# Side-chain swaps in a minibinder against a dienelactone hydrolase family protein

The target was a dienelactone hydrolase family protein from Micrococcales.

Target sequence: MAILQALVSRLLSEEGVLSVSVTGFCYGGTFSYALALAEPRLASAVPFYGHCTASDEELAALEVAVLAFYGDQDAPLMEQVPRIREATAGKDVELVVYPGAGHAFFNDSNDGTYDEAAATDAWPRALAFLRAHAI

Starting binder sequence: MKLIKEYEEGNFLFRIYEDEDDDGKPYRSQEIYLKESGLMLTVRVDPDASLKSEIEIAIFLKKELQ

The two are predicted to dock like this:
């Protein structure tokens, strides 16, 4: 995490760089949440089935735009969703929950976890969100 | 948005797109997939500095991560 934060901070200081956003899956989704909380200069973050370890106070201070994706069969992560929604009320933070999808629903290399309906809905929304917050 | 370059190097996949902001000003969007961490960084770059910045970003990533 400290290496990833330093990487993002270094990119934001490079001449010619206009903005940086982060997208991540599973552990990468957890890192995406953590980066958004640690680096307010990020333009946006898109965690897929990521664990959020932030307190309510840290979430209330969140300044980065977030679009997060979950499957409703991912019970440990679904337990967090009401808290995150409450703590980020009024912010540019949206949590999208797919009925029937589990953890790692976007991984099309894993027949046991891949959910085509969820994945094909999520990706265009993620791309549109990233573009809307590009500059 | 138009893909203008794609390449892989080690644990990284790079995609560079040409795009415009709301005022029609051009910028480049560089997607950097960090395969081991499951992360994608999307870095938007001023095209007037873009070749130099793209080369410098790639060199920086190789030094810091590999």
């Amino acid at each position: 995490m400290a290496i990833l934060q330093a990487l993002v901070s270094r990119l934001l200081s490079e001449e010619g760089v206009l903005s940086v956003s982060v997208t991540g899956f599973c552990y990468g989704g957890t890192f995406s949440y953590a980066l958004a909380l640690a680096e307010p200069r990020l333009a946006s973050a898109v965690p897929f089935y990521g664990h959020c370890t932030a307190s309510d106070e840290e979430l209330a201070a969140l300044e980065v735009a977030v679009l997060a994706f979950y499957g409703d069969q991912d019970a440990p992560l679904m337990e967090q969703v009401p808290r995150i929604r409450e703590a980020t009320a009024g912010k540019d933070v949206e949590l999208v929950v797919y009925p029937g999808a589990g953890h790692a629903f976007f991984n099309d290399s894993n027949d046991g976890t891949y959910d085509e309906a969820a994945a094909t809905d999520a990706w265009p929304r993620a791309l549109a969100f990233l573009r809307a917050h590009a500059i | 948005m138009k893909l203008i370059k794609e390449y892989e190097e080690g644990n990284f996949l790079f995609r560079i797109y040409e795009d415009e902001d709301d005022d029609g000003k051009p910028y480049r969007s560089q997607e950097i997939y960090l395969k081991e961490s499951g992360l994608m960084l999307t870095v938007r770059v001023d095209p007037d500095a873009s070749l130099k910045s793209e080369i410098e970003i790639a060199i920086f990533l190789k030094k810091e991560l590999q």

All structures and outcomes described here were computed predictions, untested by experiment.

## Design 1: A49K, F60W

Against the target, the A49K/F60W variant was predicted to perform on par with the starting binder, which remained the working design. On the binder's helix, lysine reached target E15 and G16, while tryptophan lay against target L7 and R10, as phenylalanine had. The larger ring found no new partner.

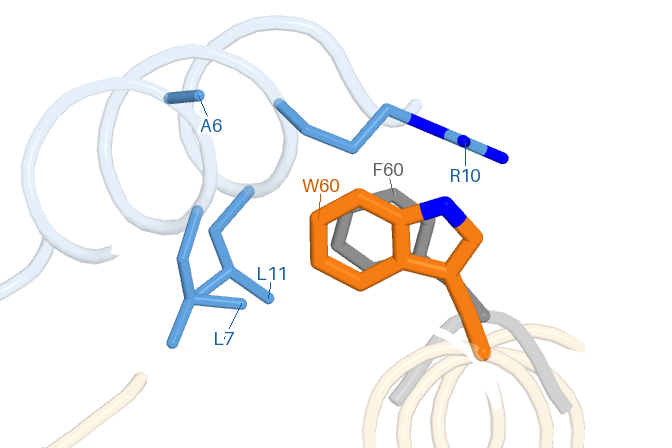
F60W beside target A6, L7, R10 and L11, with the old side chain gray, the new one orange and target residues blue. Here and below, any dashes link polar atoms that lie close in one sampled model; a bond that most other predictions lack is treated as absent in the text.

## Design 2: R44M, F60Y

With R44M and F60Y on the binder, predicted affinity decreased. In the binder's fourth strand, methionine preserved backbone pairing with target L18 and S19 but lost arginine's additional hydrogen bonds to S19, S21 and L130. Tyrosine kept phenylalanine's partners, making those missing bonds the likelier cause.

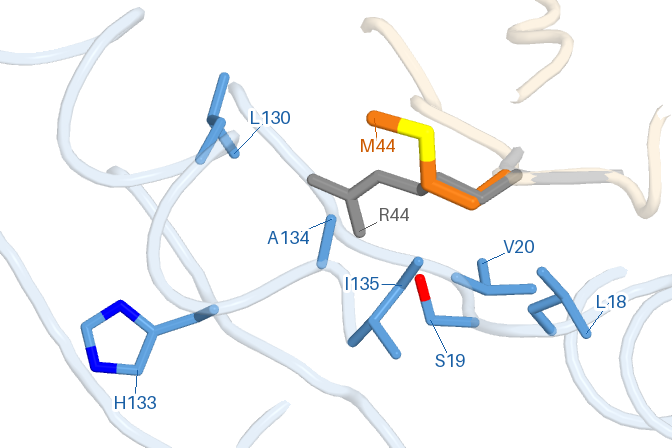
R44M beside target L18, S19, L130 and A134.

## Design 3: D22K, L41F, Q66N

The swaps D22K, L41F and Q66N left the modelled hold neither tighter nor looser. In the fourth strand, phenylalanine added target V8, L11 and L35 to leucine's partners, L7 and V22, while the two loop positions made no lasting contact. Wider hydrophobic coverage brought no evident gain.

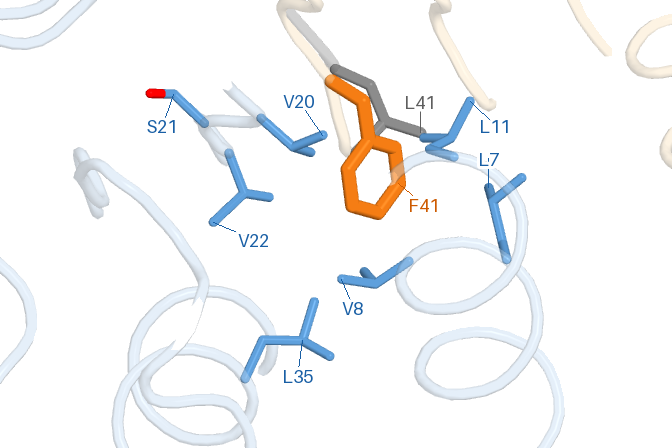
L41F among target L7, V8, L11, V22 and L35.

## Design 4: L39V, S50A, F60W

Compared with the working design, L39V, S50A and F60W produced equivalent predicted binding. Valine, though shorter than leucine, still reached target L4, G28 and F31. Binder position 50 stayed out of contact and tryptophan kept the old ring's partners, consistent with the unchanged outcome.

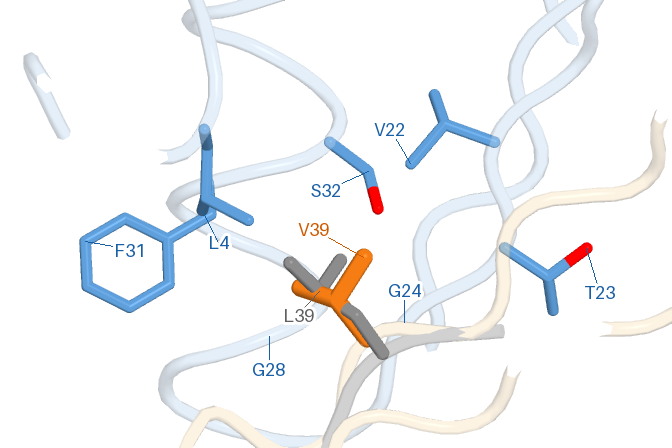
L39V near target L4, G28 and F31.

## Design 5: R44Q, V45L

The R44Q/V45L variant was expected to bind far more weakly than the working design. Glutamine kept the strand pairing but, despite being polar, lost arginine's other hydrogen bonds. Leucine settled against target V17, which valine had only grazed. Arginine's reach or charge may have mattered, although the extra bulk next door could also have contributed.

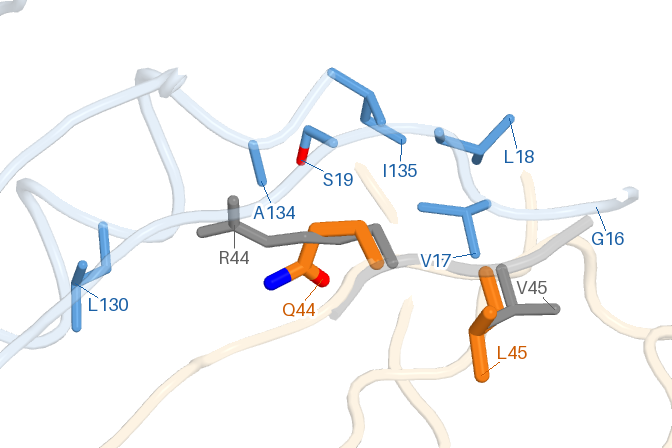
R44Q and V45L beside target V17, L18, S19 and L130.

## Design 6: D19S, F60L

The predicted effect of D19S and F60L was weaker binding. In the binder's second strand, serine reduced a salt bridge with target R131 to a hydrogen bond. Leucine retained target L7 and R10 and added L11. Losing either the charge pair or the broad aromatic face could have explained the decline.

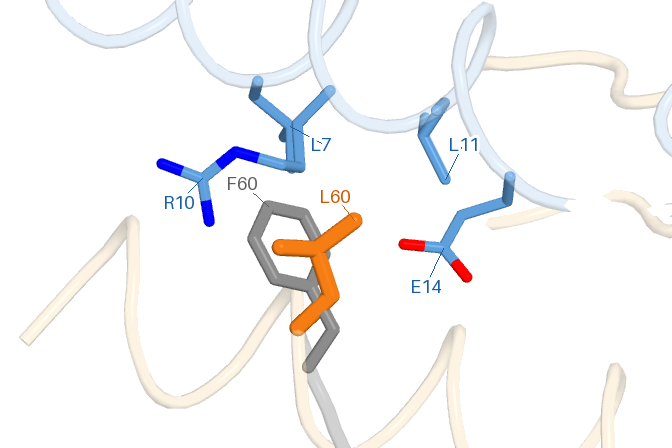
F60L beside target L7, R10, L11 and E14.

## Design 7: G38M, L39M

The G38M/L39M variant performed on par with the working design in the predictions. Binder M38 kept glycine's backbone bond to target F25 and added contact with F25, C26 and Y27, while binder M39 extended to target V22 and L35. Losses elsewhere, including a hydrogen bond from binder R44 to target S19, may have offset these additions.

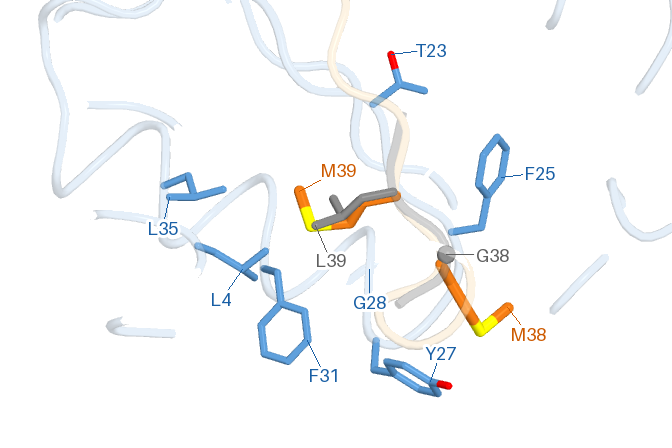
L39M and G38M near target L4, F25, Y27, F31 and L35.

## Design 8: V45Q, D46V

With V45Q and D46V, computed affinity fell sharply. Binder V45 had lain at the edge of the interface, and loop residue D46 had bonded through its backbone to target G16. The variant could not be placed reliably, so its contacts offered no explanation.

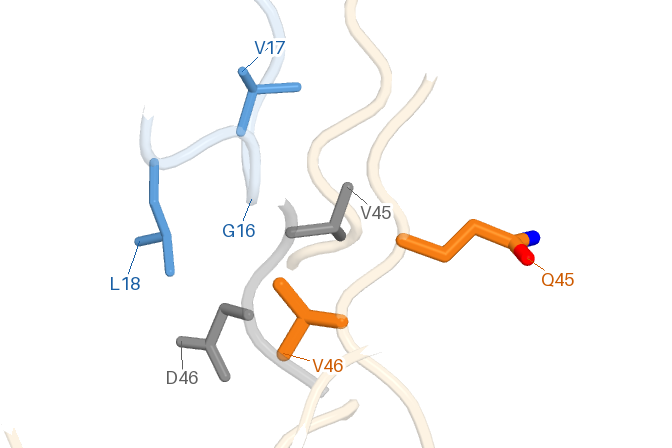
D46V and V45Q, overlaid on the earlier pose, near target G16, V17 and L18.

## Design 9: L41Y, T42S, V43I

The swaps L41Y, T42S and V43I tightened the predicted hold, and this became the working design. Tyrosine retained target L7 and V22, added V8 and L11, and hydrogen-bonded to the backbone of L4. Serine preserved pairing with target S21, and isoleucine added target L11 to V17 and V20. Since phenylalanine had covered similar ground without benefit in design 3, the tyrosine hydroxyl was a plausible contributor, though no swap was tested alone.

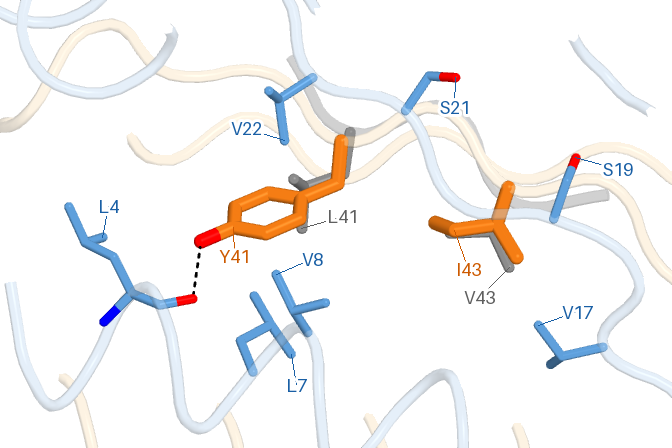
L41Y and V43I among target L4, L7, V8, V17 and V22.

## Design 10: G38A, Y41K, V45A

Compared with the working design, G38A, Y41K and V45A produced much looser predicted binding. No dependable arrangement of the complex emerged. Replacing tyrosine with a charge among target L7, V8, L11 and V22 was probably costly, but the two alanines could not be cleared.

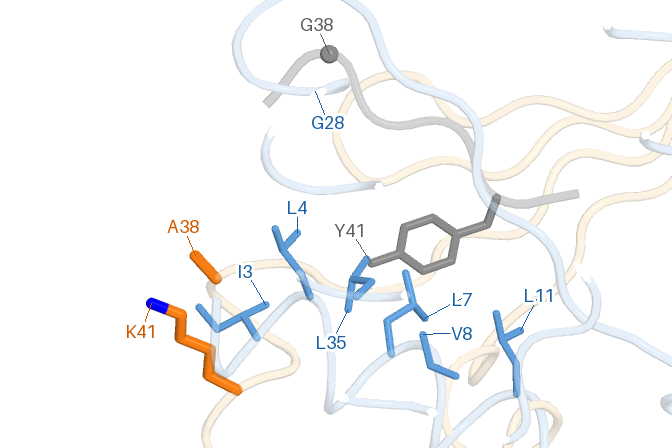
Y41K and G38A, overlaid on the earlier pose, near target L4, L7, V8, L11 and G28.

## Design 11: G38N, F60W

The G38N/F60W variant was expected to bind more strongly, and both swaps were carried forward. Asparagine kept glycine's pairing with target F25, rested against that residue and made a further hydrogen bond to its backbone. Tryptophan retained target A6, L7 and R10. Earlier designs containing F60W had been neutral, which pointed toward asparagine without isolating it.

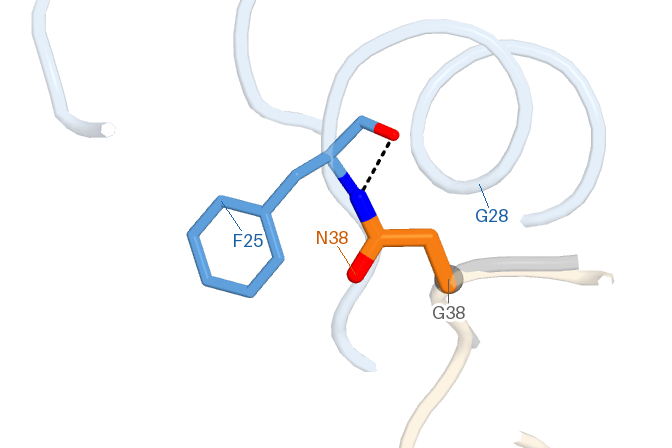
G38N beside target F25 and G28.

## Design 12: D46Q, L61G

The predicted effect of D46Q and L61G was far weaker binding. Binder D46 had paired with target G16, and binder L61 had touched target L7, but the variant's placement was uncertain. Glycine removed a hydrophobic side chain and may have destabilized the helix; the loop swap may also have hurt.

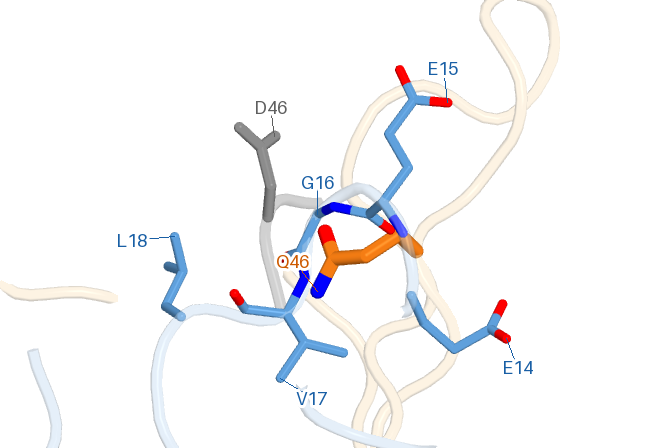
D46Q, overlaid on the earlier pose, near target E15, G16 and V17.

## Design 13: S42R, L61F

Against the target, the S42R/L61F variant was predicted to perform far worse than the working design. Arginine kept the pairing with target S21 and reached L130, while phenylalanine added target L11 to L7. Binder L34 lost target L7, perhaps through crowding, but the contacts did not explain so large a decline.

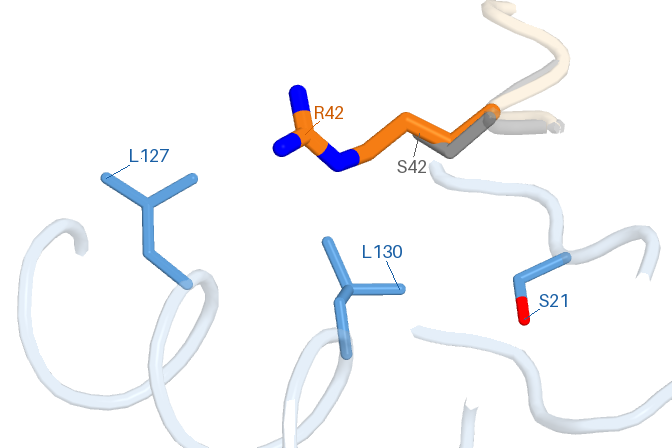
S42R beside target S21, L127 and L130.

## Design 14: S37F, S42Y

With S37F and S42Y, modelled affinity decreased. The loop phenylalanine added target L4 to F31, and tyrosine lay against target S21 and L130. Meanwhile, binder D22 lost a salt bridge with target R131, which may have outweighed the new aromatic contacts.

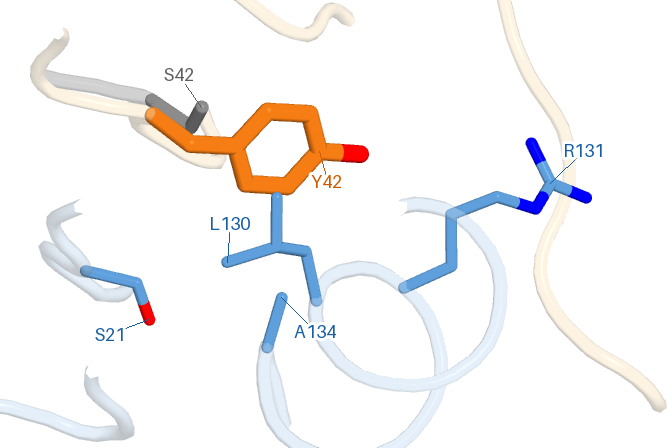
S42Y beside target S21, L130, R131 and A134.

## Design 15: R44L, I57Y, L61Y

The swaps R44L, I57Y and L61Y greatly loosened the predicted hold. The new contacts could not be assigned with confidence. Leucine removed arginine's polar tip near target L18 and A134, and the tyrosines may have been too bulky where the binder's helix had met target L7, L11 and E14.

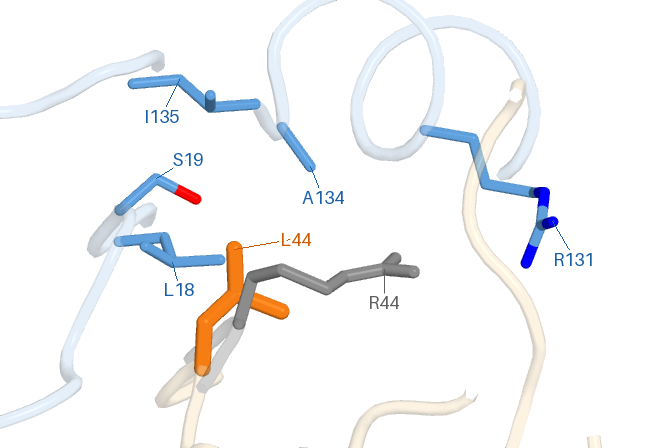
R44L, overlaid on the earlier pose, near target L18, S19, R131 and A134.

## Design 16: L39T, S53V

Together, L39T and S53V produced tighter predicted binding and entered the working design. Threonine kept target F31 and exchanged L4 and S32 for G28. On the helix, serine had scarcely reached target E14, whereas valine met hydrophobic V17. Binder D46 and A49 also gained contact with target L18 and G16, respectively, suggesting closer seating around that loop, to which either swap could have contributed.

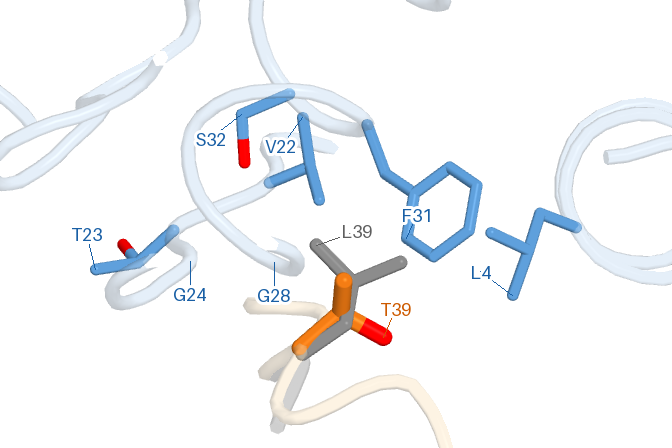
L39T near target L4, G28, F31 and S32.

## Design 17: S37F, S42Y

On this new background, the S37F/S42Y variant was expected to bind on par with the working design. Phenylalanine gained target I3 but lost serine's backbone bond to target G28. Tyrosine reached target L130 and R131, while binder Y27 lost its hydrogen bond to the latter. These trades apparently balanced, unlike those of the same pair in design 14.

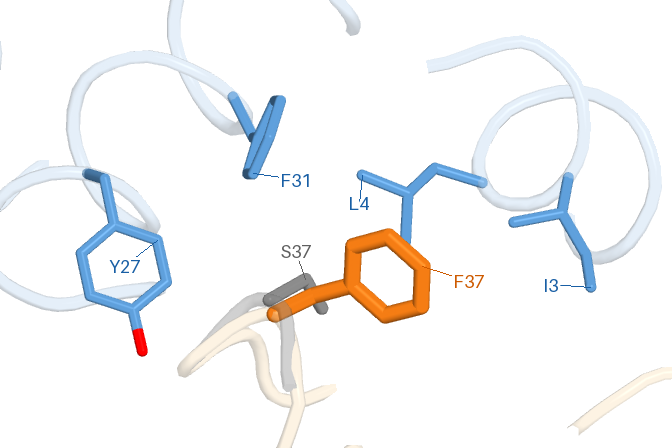
S37F beside target I3, L4, Y27 and F31.

## Design 18: S37F, M40L, S42F

The computed effect of S37F, M40L and S42F was weaker binding. Binder F37 made the same trade as before, and F42 touched target T23, L127 and L130. Leucine kept target T23 but lost methionine's contact with W123. Comparison with design 17 implicated that shorter reach, the missing hydroxyl at binder position 42, or both.

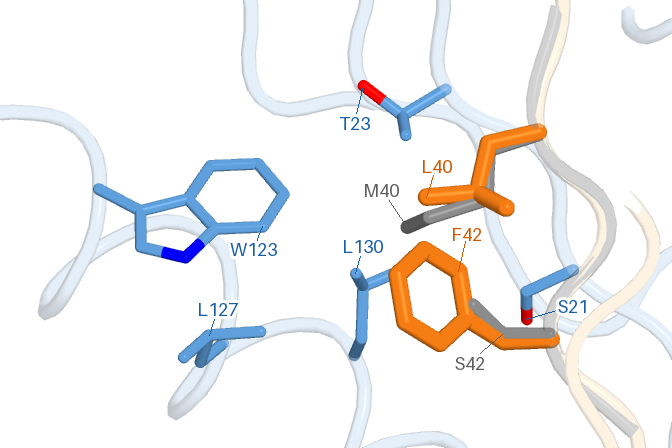
S42F and M40L near target T23, W123, L127 and L130.

## Design 19: L34F, S37K

The L34F/S37K variant was predicted to perform on par with the working design. In the binder's third strand, phenylalanine exchanged target L7 for I3 and L4. Lysine retained target L4 and F31 but lost the backbone bond to G28. Contacts were redistributed without evident benefit.

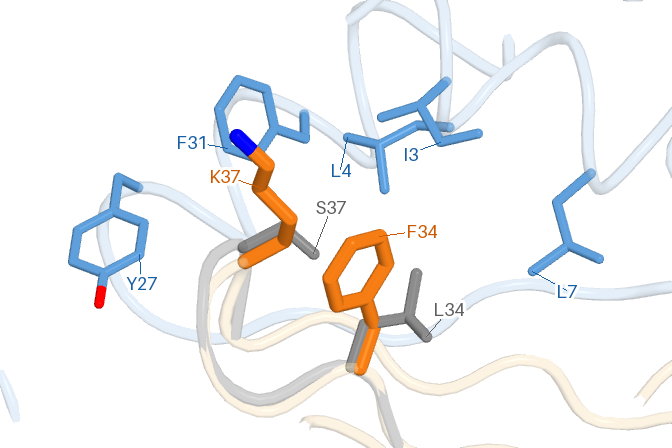
S37K and L34F near target I3, L4, L7 and F31.

## The final design and what the target favored

Design 16 was the best overall, carrying G38N, L39T, L41Y, T42S, V43I, S53V and F60W. It was predicted to bind far better than the starting binder, with a confidently modelled interface.

Final binder sequence: MKLIKEYEEGNFLFRIYEDEDDDGKPYRSQEIYLKESNTMYSIRVDPDASLKVEIEIAIWLKKELQ

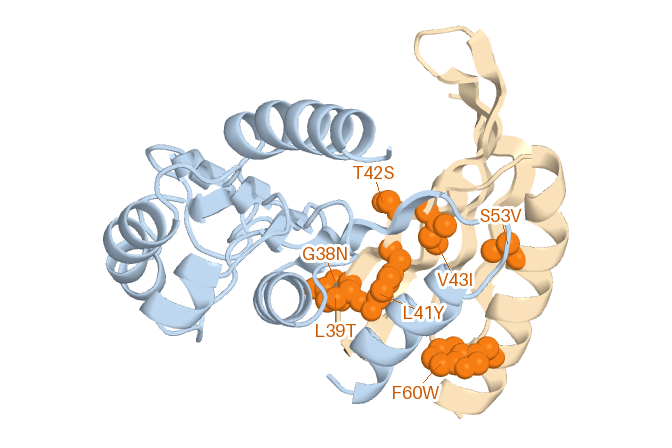
The whole final complex, with the target pale blue, the binder pale orange and side chains differing from the start as orange spheres.

The predictions favored a binder whose positions 38 to 46 paired, backbone to backbone, along the target from F25 to G16. The preferred combination placed hydrogen-bonding asparagine at 38, compact threonine at 39, long methionine at 40 and small serine at 42. Tyrosine at 41 and isoleucine at 43 met the target's hydrophobic helix face, while arginine at 44 and aspartate at 46 were retained. On the binder's helix, the predictions favored aliphatic side chains at 53, 57 and 61 and phenylalanine or tryptophan at 60. Acidic binder residues D19 and D22 complemented target R131.

Every design that replaced binder R44, V45, D46 or L61 fared worse, as did those placing a positive charge at 41 or 42, although each carried other swaps too. Extra bulk at 37 and 42 never came with a gain. The predictions thus favored conserving the end of the strand and combining hydrophobic fit with hydrogen bonds to the target's backbone over simply enlarging side chains.